# Shaping a nanobody against a THUMP domain protein

The target is a THUMP domain-containing protein from Gammaproteobacteria, possibly just one domain of it. The site combines strands, a helical stretch and neighbouring loops.

Target sequence: MLPLGECRVYRDLDLYLGVQDIPWTEMFNPGATFAVHISGLNDEIRNSQYGALKVKDAIVDSFTRKNLPRPNVDRESPDLRIIVWLNKETAHISL

Starting nanobody: DVQLQASGGGSVQAGGSLRLSCVASQNISRFALVGWYRQVPGSQRERVALIVLDSINYAGSVEGRFTISRDNAKNSIYLQMNNLKPEDSAVYYCRAYTVRDYWGQGTQVTVSS

Modelled complex:
């Protein structure tokens, strides 16, 4: 497990912004794929599919904000597996 | 806290070689991203070579001439620079990322014709 970031999550926007602080555009080779897995519990993020979508959006938006081609999701064999562990008010993001 | 110490720069004639080293104060196996950037005065720092997990990524201008590697046992990141050109002259900075960015102090590389 390789730590990428940590953030306090009181609202879903906090997760989005916290994930955007990670230098995603430096971490993907061209054409690389990713998948997001969320585990744990948080009062604001109670649905893992919703949480995973927020994280995915933050990663994708990091690319589009810089006018770069976005990476694609591959849930079966991703090049980068991104793990988010929700521990109460804190999200831990890792590879 | 993590400290990075870059070394190995110097002056060399075009076509020559240099090997840069970057020693970390902590175990580098925990960093998601390690690599080298370079900067000439008046320009932005540019990527030279990165290691992310098991993937290596080179700038097009250096591919085939430079080789990045790391030695987790020595907490070190290396850049072997072959067939150097005057365009390669810059201050070279090592970078390591885990939760935060850490940057070395830089080492000057000067390539003369």
């Amino acid at each position: 497990m390789l730590p990428l970031g940590e953030c306090r999550v009181y609202r879903d926007l906090d997760l989005y912004l916290g994930v955007q602080d990670i230098p995603w555009t430096e971490m993907f080779n061209p054409g690389a794929t990713f998948a997001v897995h969320i585990s744990g519990l948080n009062d604001e993020i109670r649905n893992s599919q919703y949480g995973a979508l927020k994280v995915k959006d933050a990663i994708v938006d990091s690319f589009t904000r810089k006018n770069l081609p976005r990476p694609n999701v591959d849930r079966e064999s991703p090049d980068l597996r991104i793990i988010v562990w929700l521990n109460k008010e804190t999200a831990h993001i890792s590879l | 806290d993590v400290q990075l110490q870059a070394s190995g720069g110097g002056s060399v004639q075009a076509g020559g070689s240099l090997r840069l080293s970057c020693v970390a104060s902590q175990n580098i196996s925990r960093f998601a991203l390690v690599g080298w950037y370079r900067q000439v005065p008046g320009s932005q720092r540019e990527r030279v070579a990165l290691i992310v997990l098991d993937s290596i990524n080179y700038a097009g201008s250096v591919e085939g001439r430079f080789t990045i590697s790391r030695d987790n046992a020595k907490n070190s990141i290396y850049l072997q620079m072959n067939n150097l050109k005057p365009e390669d002259s810059a201050v070279y900075y090592c970078r390591a990322y885990t939760v935060r960015d850490y940057w070395g102090q830089g080492t000057q590389v000067t390539v003369s014709s």

Numbering is sequential along each chain, with no antibody scheme. Target residues are always marked "target"; all others are the binder's. Structures and outcomes alike are computed, with no laboratory measurement behind them. Each variant is built from and compared with the incumbent, the best design so far.

## The three binding loops

Problem: True or false: the R30M, V52S, L53G variant is predicted to bind less tightly than the starting design.

Solution: True, by a wide margin, and no reliable pose emerges. In CDR2, V52 packs on target M27 and L53 on target L2, L80 and L95, while CDR1's R30 only grazes the target. Glycine removes the leucine side chain, plausibly leaving that hydrophobic patch uncovered.

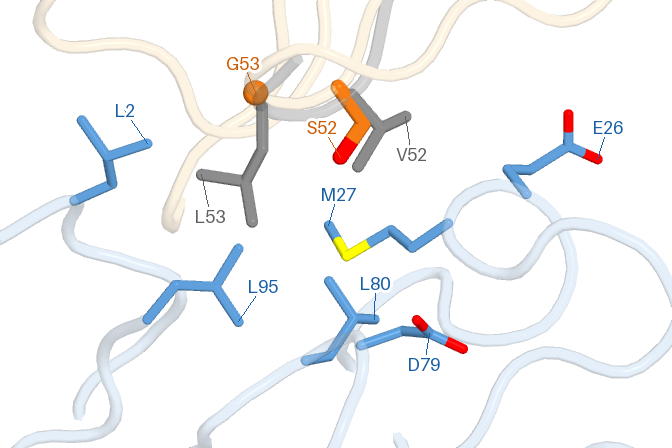
V52S and L53G overlaid on the earlier pose near target M27, L80 and L95, with old side chains gray, new ones orange and target residues blue. Throughout, dashed lines are the polar contacts of just the one model drawn; some don't hold up in repeat predictions, and the text doesn't count them.

Problem: True or false: R95N, Y97F, V99T would outperform the incumbent in predicted binding.

Solution: False; it falls far behind, without a credible pose. All three sit in CDR3. Y97 hydrogen-bonds to the target L4 backbone and packs on target L4, P23 and M27. Phenylalanine lacks its hydroxyl, threonine adds polarity where V99 packs, and asparagine removes R95's charge. Any could contribute.

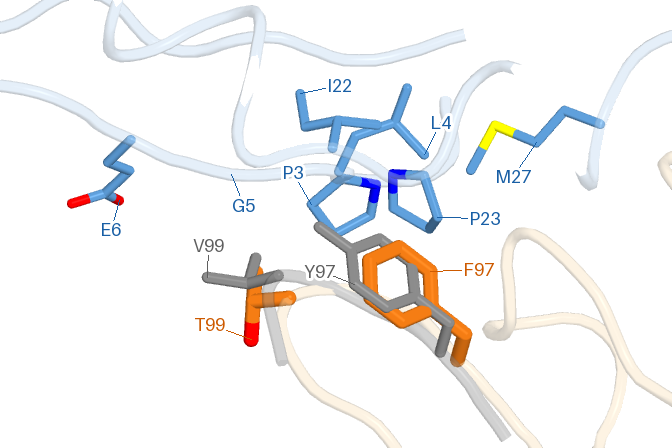
Y97F and V99T near target P3, L4, P23 and M27.

Problem: Would ordering S29T, D54E, T98A give me a better predicted binder?

Solution: Yes, and it becomes the incumbent. CDR1's position 29 still brushes target L2, and CDR2's position 54 still has no steady contact. In CDR3, alanine gives up T98's hydrogen bond to the target P3 backbone, while N57 gains packing on target N29. These contacts do not clearly explain the gain.

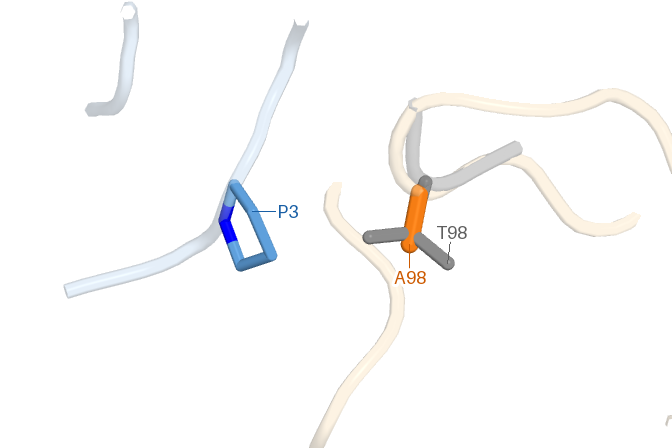
T98A beside target P3.

Problem: True or false: V52N, N57H is predicted to bind less tightly than the incumbent.

Solution: False; the two are roughly equal, so the incumbent stays. N52 still packs on target M27 and adds hydrogen bonds to target N29 and the target E26 backbone. H57 keeps a hydrogen bond to target N29. Losing packing on target L2 and V99's backbone bond to target L4 may offset the gains.

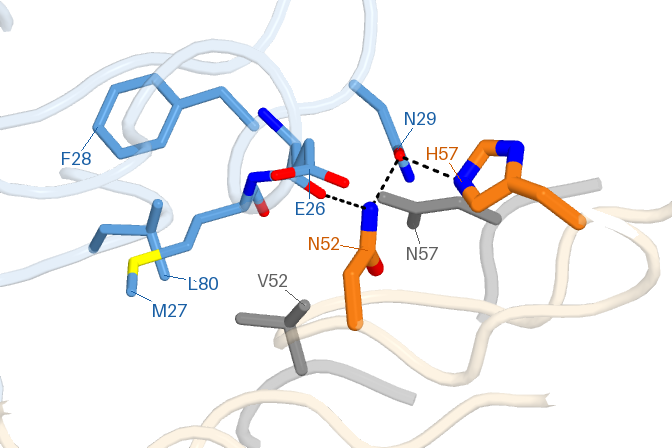
V52N and N57H near target E26, M27 and N29.

## Along the target's first strand

Problem: True or false: R30N, F31L would beat the incumbent in predicted binding.

Solution: False; it does worse. Both CDR1 positions only skim the target around target L2, before and after. The contacts leave the loss unexplained, though the original residues may help shape the loop.

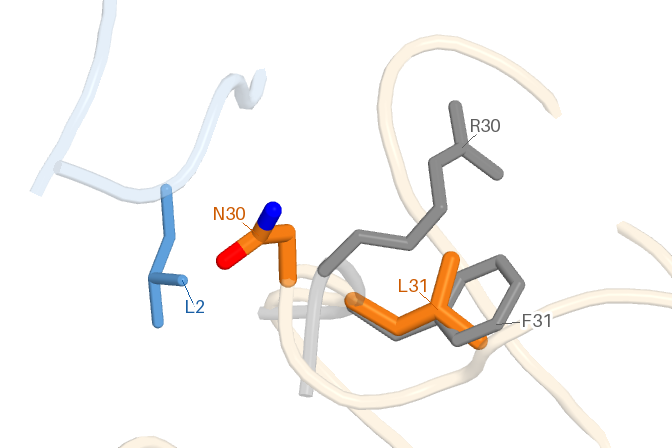
R30N and F31L near target L2.

Problem: Would ordering V52T, V99E improve my predicted binding?

Solution: No, it weakens it. E99 retains valine's packing on target P3, L4 and G5 and its backbone bond, but brings a negative charge close to target E6, which probably repels it. T52 also loses valine's packing on target M27.

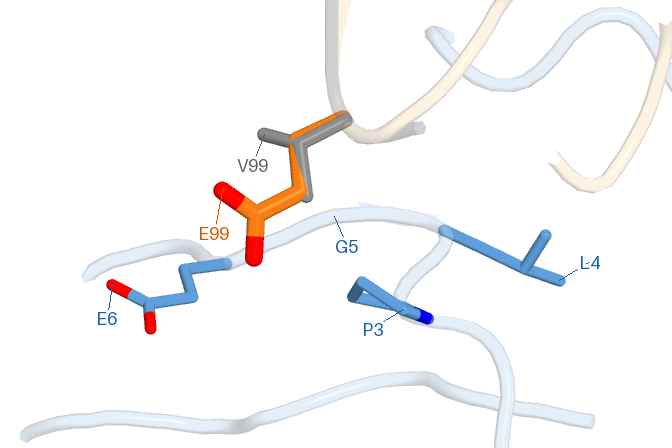
V99E beside target P3, L4, G5 and E6.

Problem: True or false: F31V, Y97N is predicted to bind less tightly than the incumbent.

Solution: True, much less, with no dependable pose. F31 has little target contact, so Y97 is the likelier cause. Asparagine can hydrogen-bond, but is probably too short to replace a ring spanning target L4, P23 and M27.

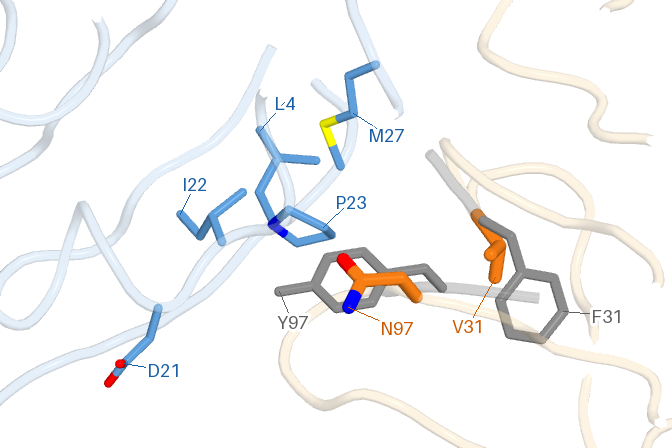
Y97N and F31V with target L4, P23 and M27.

Problem: True or false: R30A, V99W is expected to outperform the incumbent.

Solution: False; it underperforms. Position 30 remains peripheral. W99 packs on target P3 and E6, but loses valine's packing on target L4 and G5 and the backbone bond to target L4. The large ring seems to prevent the two backbones from pairing closely.

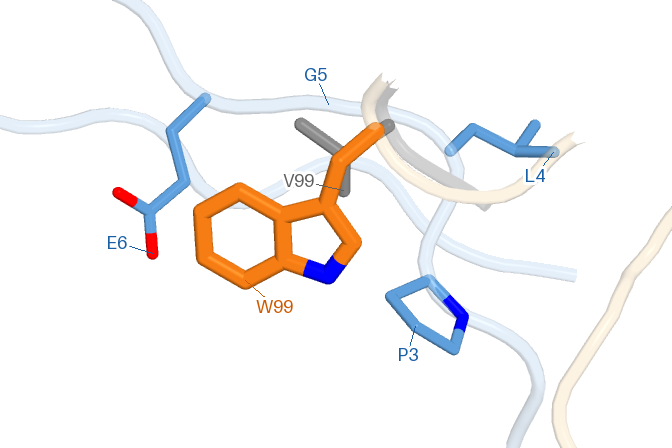
V99W against target P3, L4, G5 and E6.

Problem: Would ordering L33N, Y97F, V99I give me a better predicted binder?

Solution: No, a far worse one, with no trustworthy pose. Isoleucine is a modest change from V99, but Y97 again loses its hydroxyl, and CDR1's L33, which packs on target E26, turns polar. Their effects cannot be separated.

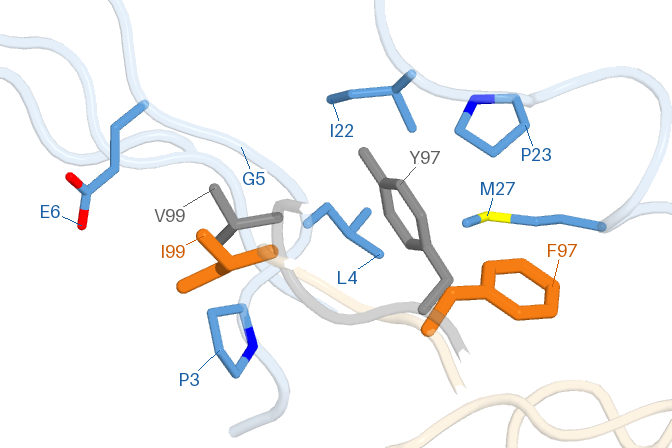
V99I and Y97F overlaid on the earlier pose near target L4, G5 and P23.

Problem: True or false: L33V, Y97L, V99R is predicted to bind less tightly than the incumbent.

Solution: True, far less, and no convincing pose forms. Arginine might seem to complement target E6, but any benefit is hidden. The variant also shortens L33 and replaces Y97 with leucine, which offers neither a ring nor a side-chain hydrogen bond.

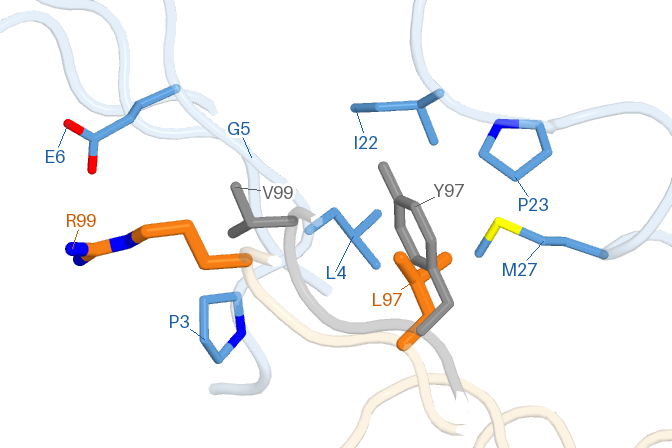
V99R and Y97L near target L4, E6 and M27.

## Around target E26, N29 and the leucine patch

Problem: True or false: L33G, L50N, L53N would outperform the incumbent in predicted binding.

Solution: False; it trails badly. L33 and CDR2's L50 both pack on target E26. G33 loses steady contact, while N50 hydrogen-bonds to that residue's backbone. N53 hardly reaches target L2 and L95, and Y97 loses its hold on target L4. One new hydrogen bond apparently cannot repay so much lost packing.

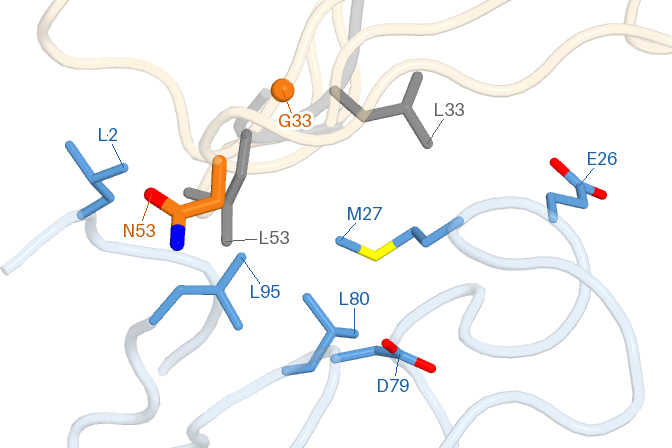
L53N and L33G near target L2, E26 and L95.

Problem: Would ordering V52S, S55A get me a better predicted binder?

Solution: No, a worse one. S52 only grazes target E26 and M27, giving up valine's packing without gaining a hydrogen bond. A55 has no hydroxyl to offer target N29, and N57 loses its contacts there. R95 gains a salt bridge to target E26, which seemingly does not compensate.

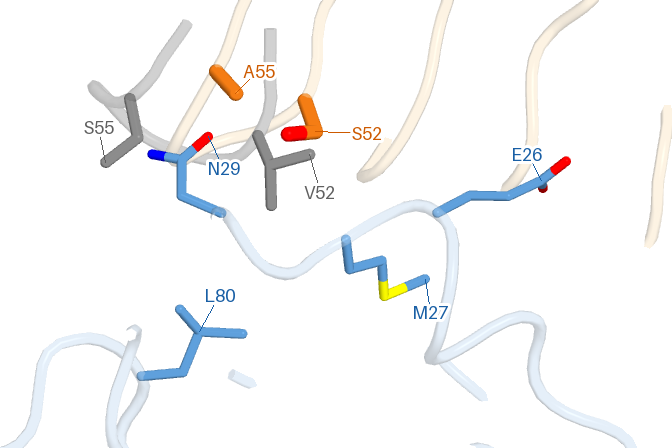
V52S and S55A near target E26, M27 and N29.

Problem: True or false: I28L, N57S, D101N is predicted to bind less tightly than the incumbent.

Solution: False; they roughly tie, and the incumbent stays. Positions 28 and 101 make no steady contact either way. The shorter S57 loses asparagine's hydrogen bond and packing on target N29, while the R95 salt bridge appears. N57's contacts therefore look dispensable.

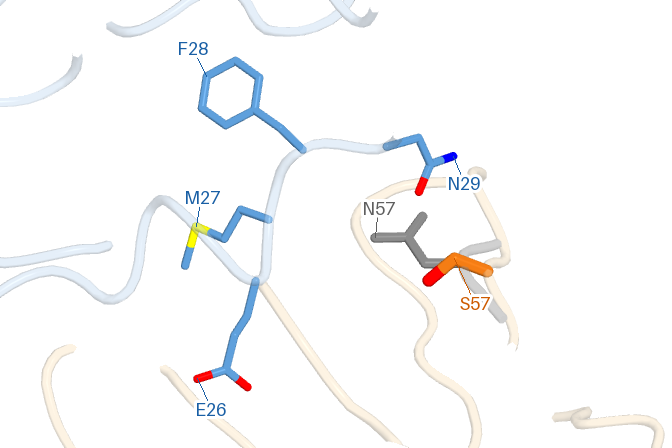
N57S near target M27, F28 and N29.

Problem: True or false: L33G, L53F, R95Q is expected to outdo the incumbent.

Solution: False; it does far worse, and its pose is uncertain. Phenylalanine keeps position 53 hydrophobic but may fit the target's leucines poorly. Removing L33's side chain and R95's charge, both beside target E26, could equally be responsible.

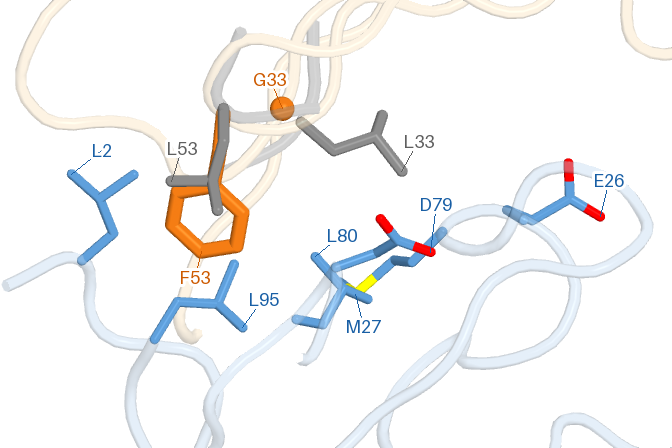
L53F and L33G overlaid on the earlier pose near target E26, L80 and L95.

Problem: Would ordering T29F, L53E give me tighter predicted binding?

Solution: No, much weaker, with no reliable pose. Glutamate brings a charge to where L53 packs on target L2 and L95, probably a poor match for these hydrocarbon side chains. The bulky ring at peripheral position 29 may also matter.

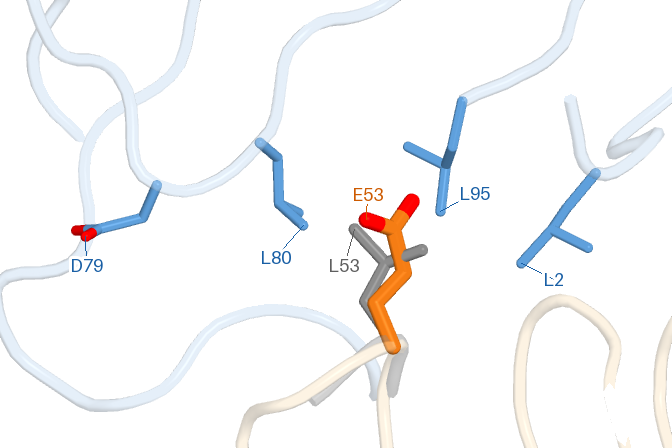
L53E overlaid on the earlier pose near target L2, D79, L80 and L95.

## The face around target P23 and M27

Problem: True or false: R95P, Y97G is predicted to bind less tightly than the incumbent.

Solution: True, by a large margin, and no credible pose remains. Glycine removes the ring that packs on target L4, P23 and M27. Proline removes the charge near target E26 and may distort the base of CDR3.

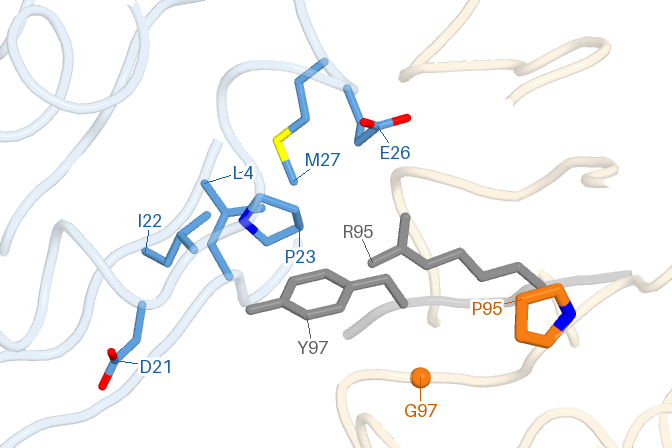
Y97G and R95P overlaid on the earlier pose near target L4, P23, E26 and M27.

Problem: True or false: L33H, V52N, N57V would surpass the incumbent in predicted binding.

Solution: False; it falls far short, lacking a dependable pose. V52N and substitutions at 57 appear in earlier ties, so suspicion falls on L33H, whose polar ring may not reproduce leucine's packing on target E26. Valine at 57 remains a possible contributor.

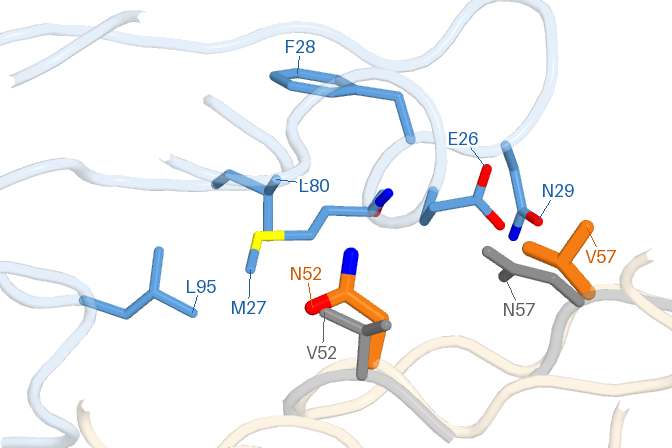
N57V and V52N overlaid on the earlier pose near target E26, M27 and N29.

Problem: Would ordering V52F, Y97L, V99M give me a better predicted binder?

Solution: No, a much poorer one, with no convincing pose. All three new side chains are hydrophobic, but shape probably matters too. Both valines become larger, possibly crowding target M27 and the target's first strand, while Y97 loses its ring and hydroxyl.

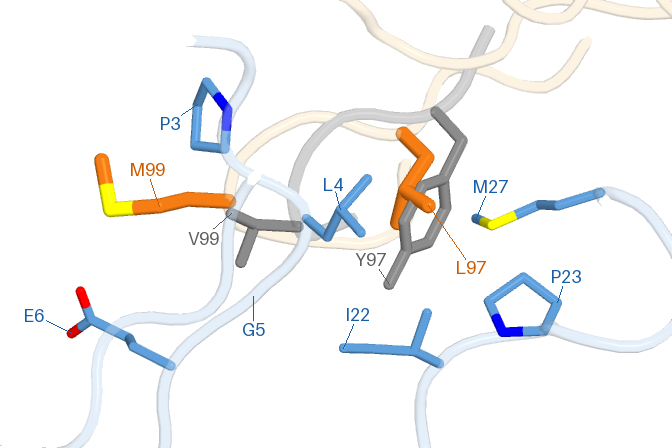
Y97L and V99M near target L4, G5, P23 and M27.

Problem: True or false: V34L, V52S is predicted to bind less tightly than the incumbent.

Solution: False; it is predicted to bind more tightly and becomes the incumbent. S52 trades packing on target M27 for a hydrogen bond to the target E26 backbone. S55 replaces N57 in bonding to target N29, L53 shifts from target L2 to L80, and R95 forms its salt bridge. CDR1's position 34 makes no steady contact but may influence loop placement. V52S also appears in losing variants, so its value seems to depend on its neighbours.

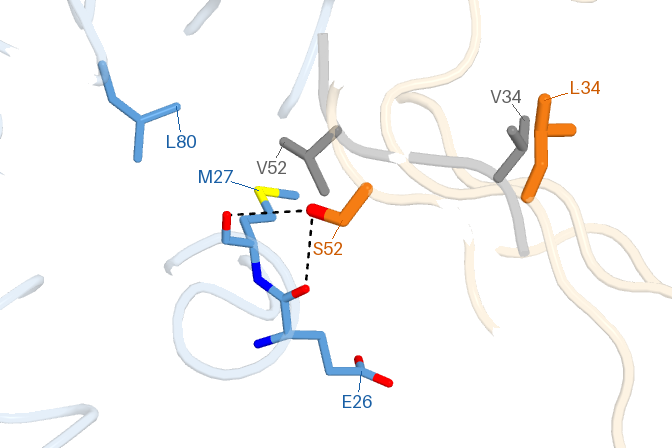
V52S and V34L with target E26, M27 and L80.

## The whole interface

The best design carries S29T, V34L, V52S, D54E and T98A. Its predicted binding is far better than the starting design's, and its interface is modelled with confidence.

Final nanobody: DVQLQASGGGSVQAGGSLRLSCVASQNITRFALLGWYRQVPGSQRERVALISLESINYAGSVEGRFTISRDNAKNSIYLQMNNLKPEDSAVYYCRAYAVRDYWGQGTQVTVSS

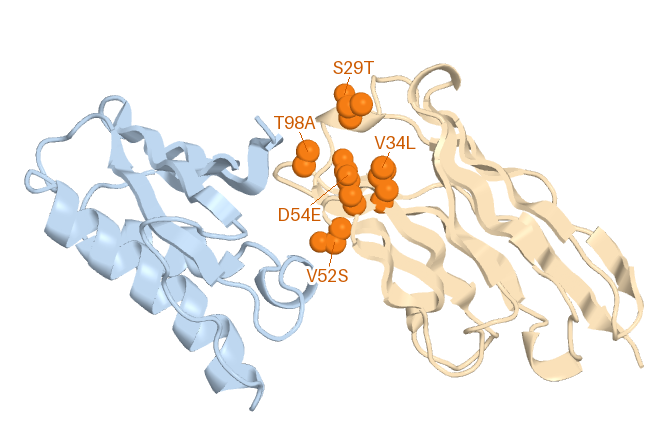
The final complex, with the target pale blue, the binder pale orange and side chains that differ from the start as orange spheres.

The predictions favor tyrosine at 97, bonding to the target L4 backbone and packing on target L4, P23 and M27. They favor leucine at 33, against target P23, E26 and M27, and at 53, against target L80 and L95. Every variant altering one of these three fares far worse, although none alters it alone. At 99, compact valine suits close backbone pairing with target P3 and L4.

Around target E26, the favored arrangement combines L50 packing, hydrogen bonds from framework Y37 and from S52, and a salt bridge from R95. Serine at 55 supplies a hydrogen bond to target N29, while position 57 appears more flexible.

The predictions argue against negative charge near target E6, a bulky ring at 99, and polar or shortened replacements for the leucines at 33 and 53. Extra polar contacts do not reliably help, and seem most useful when the central hydrophobic packing survives.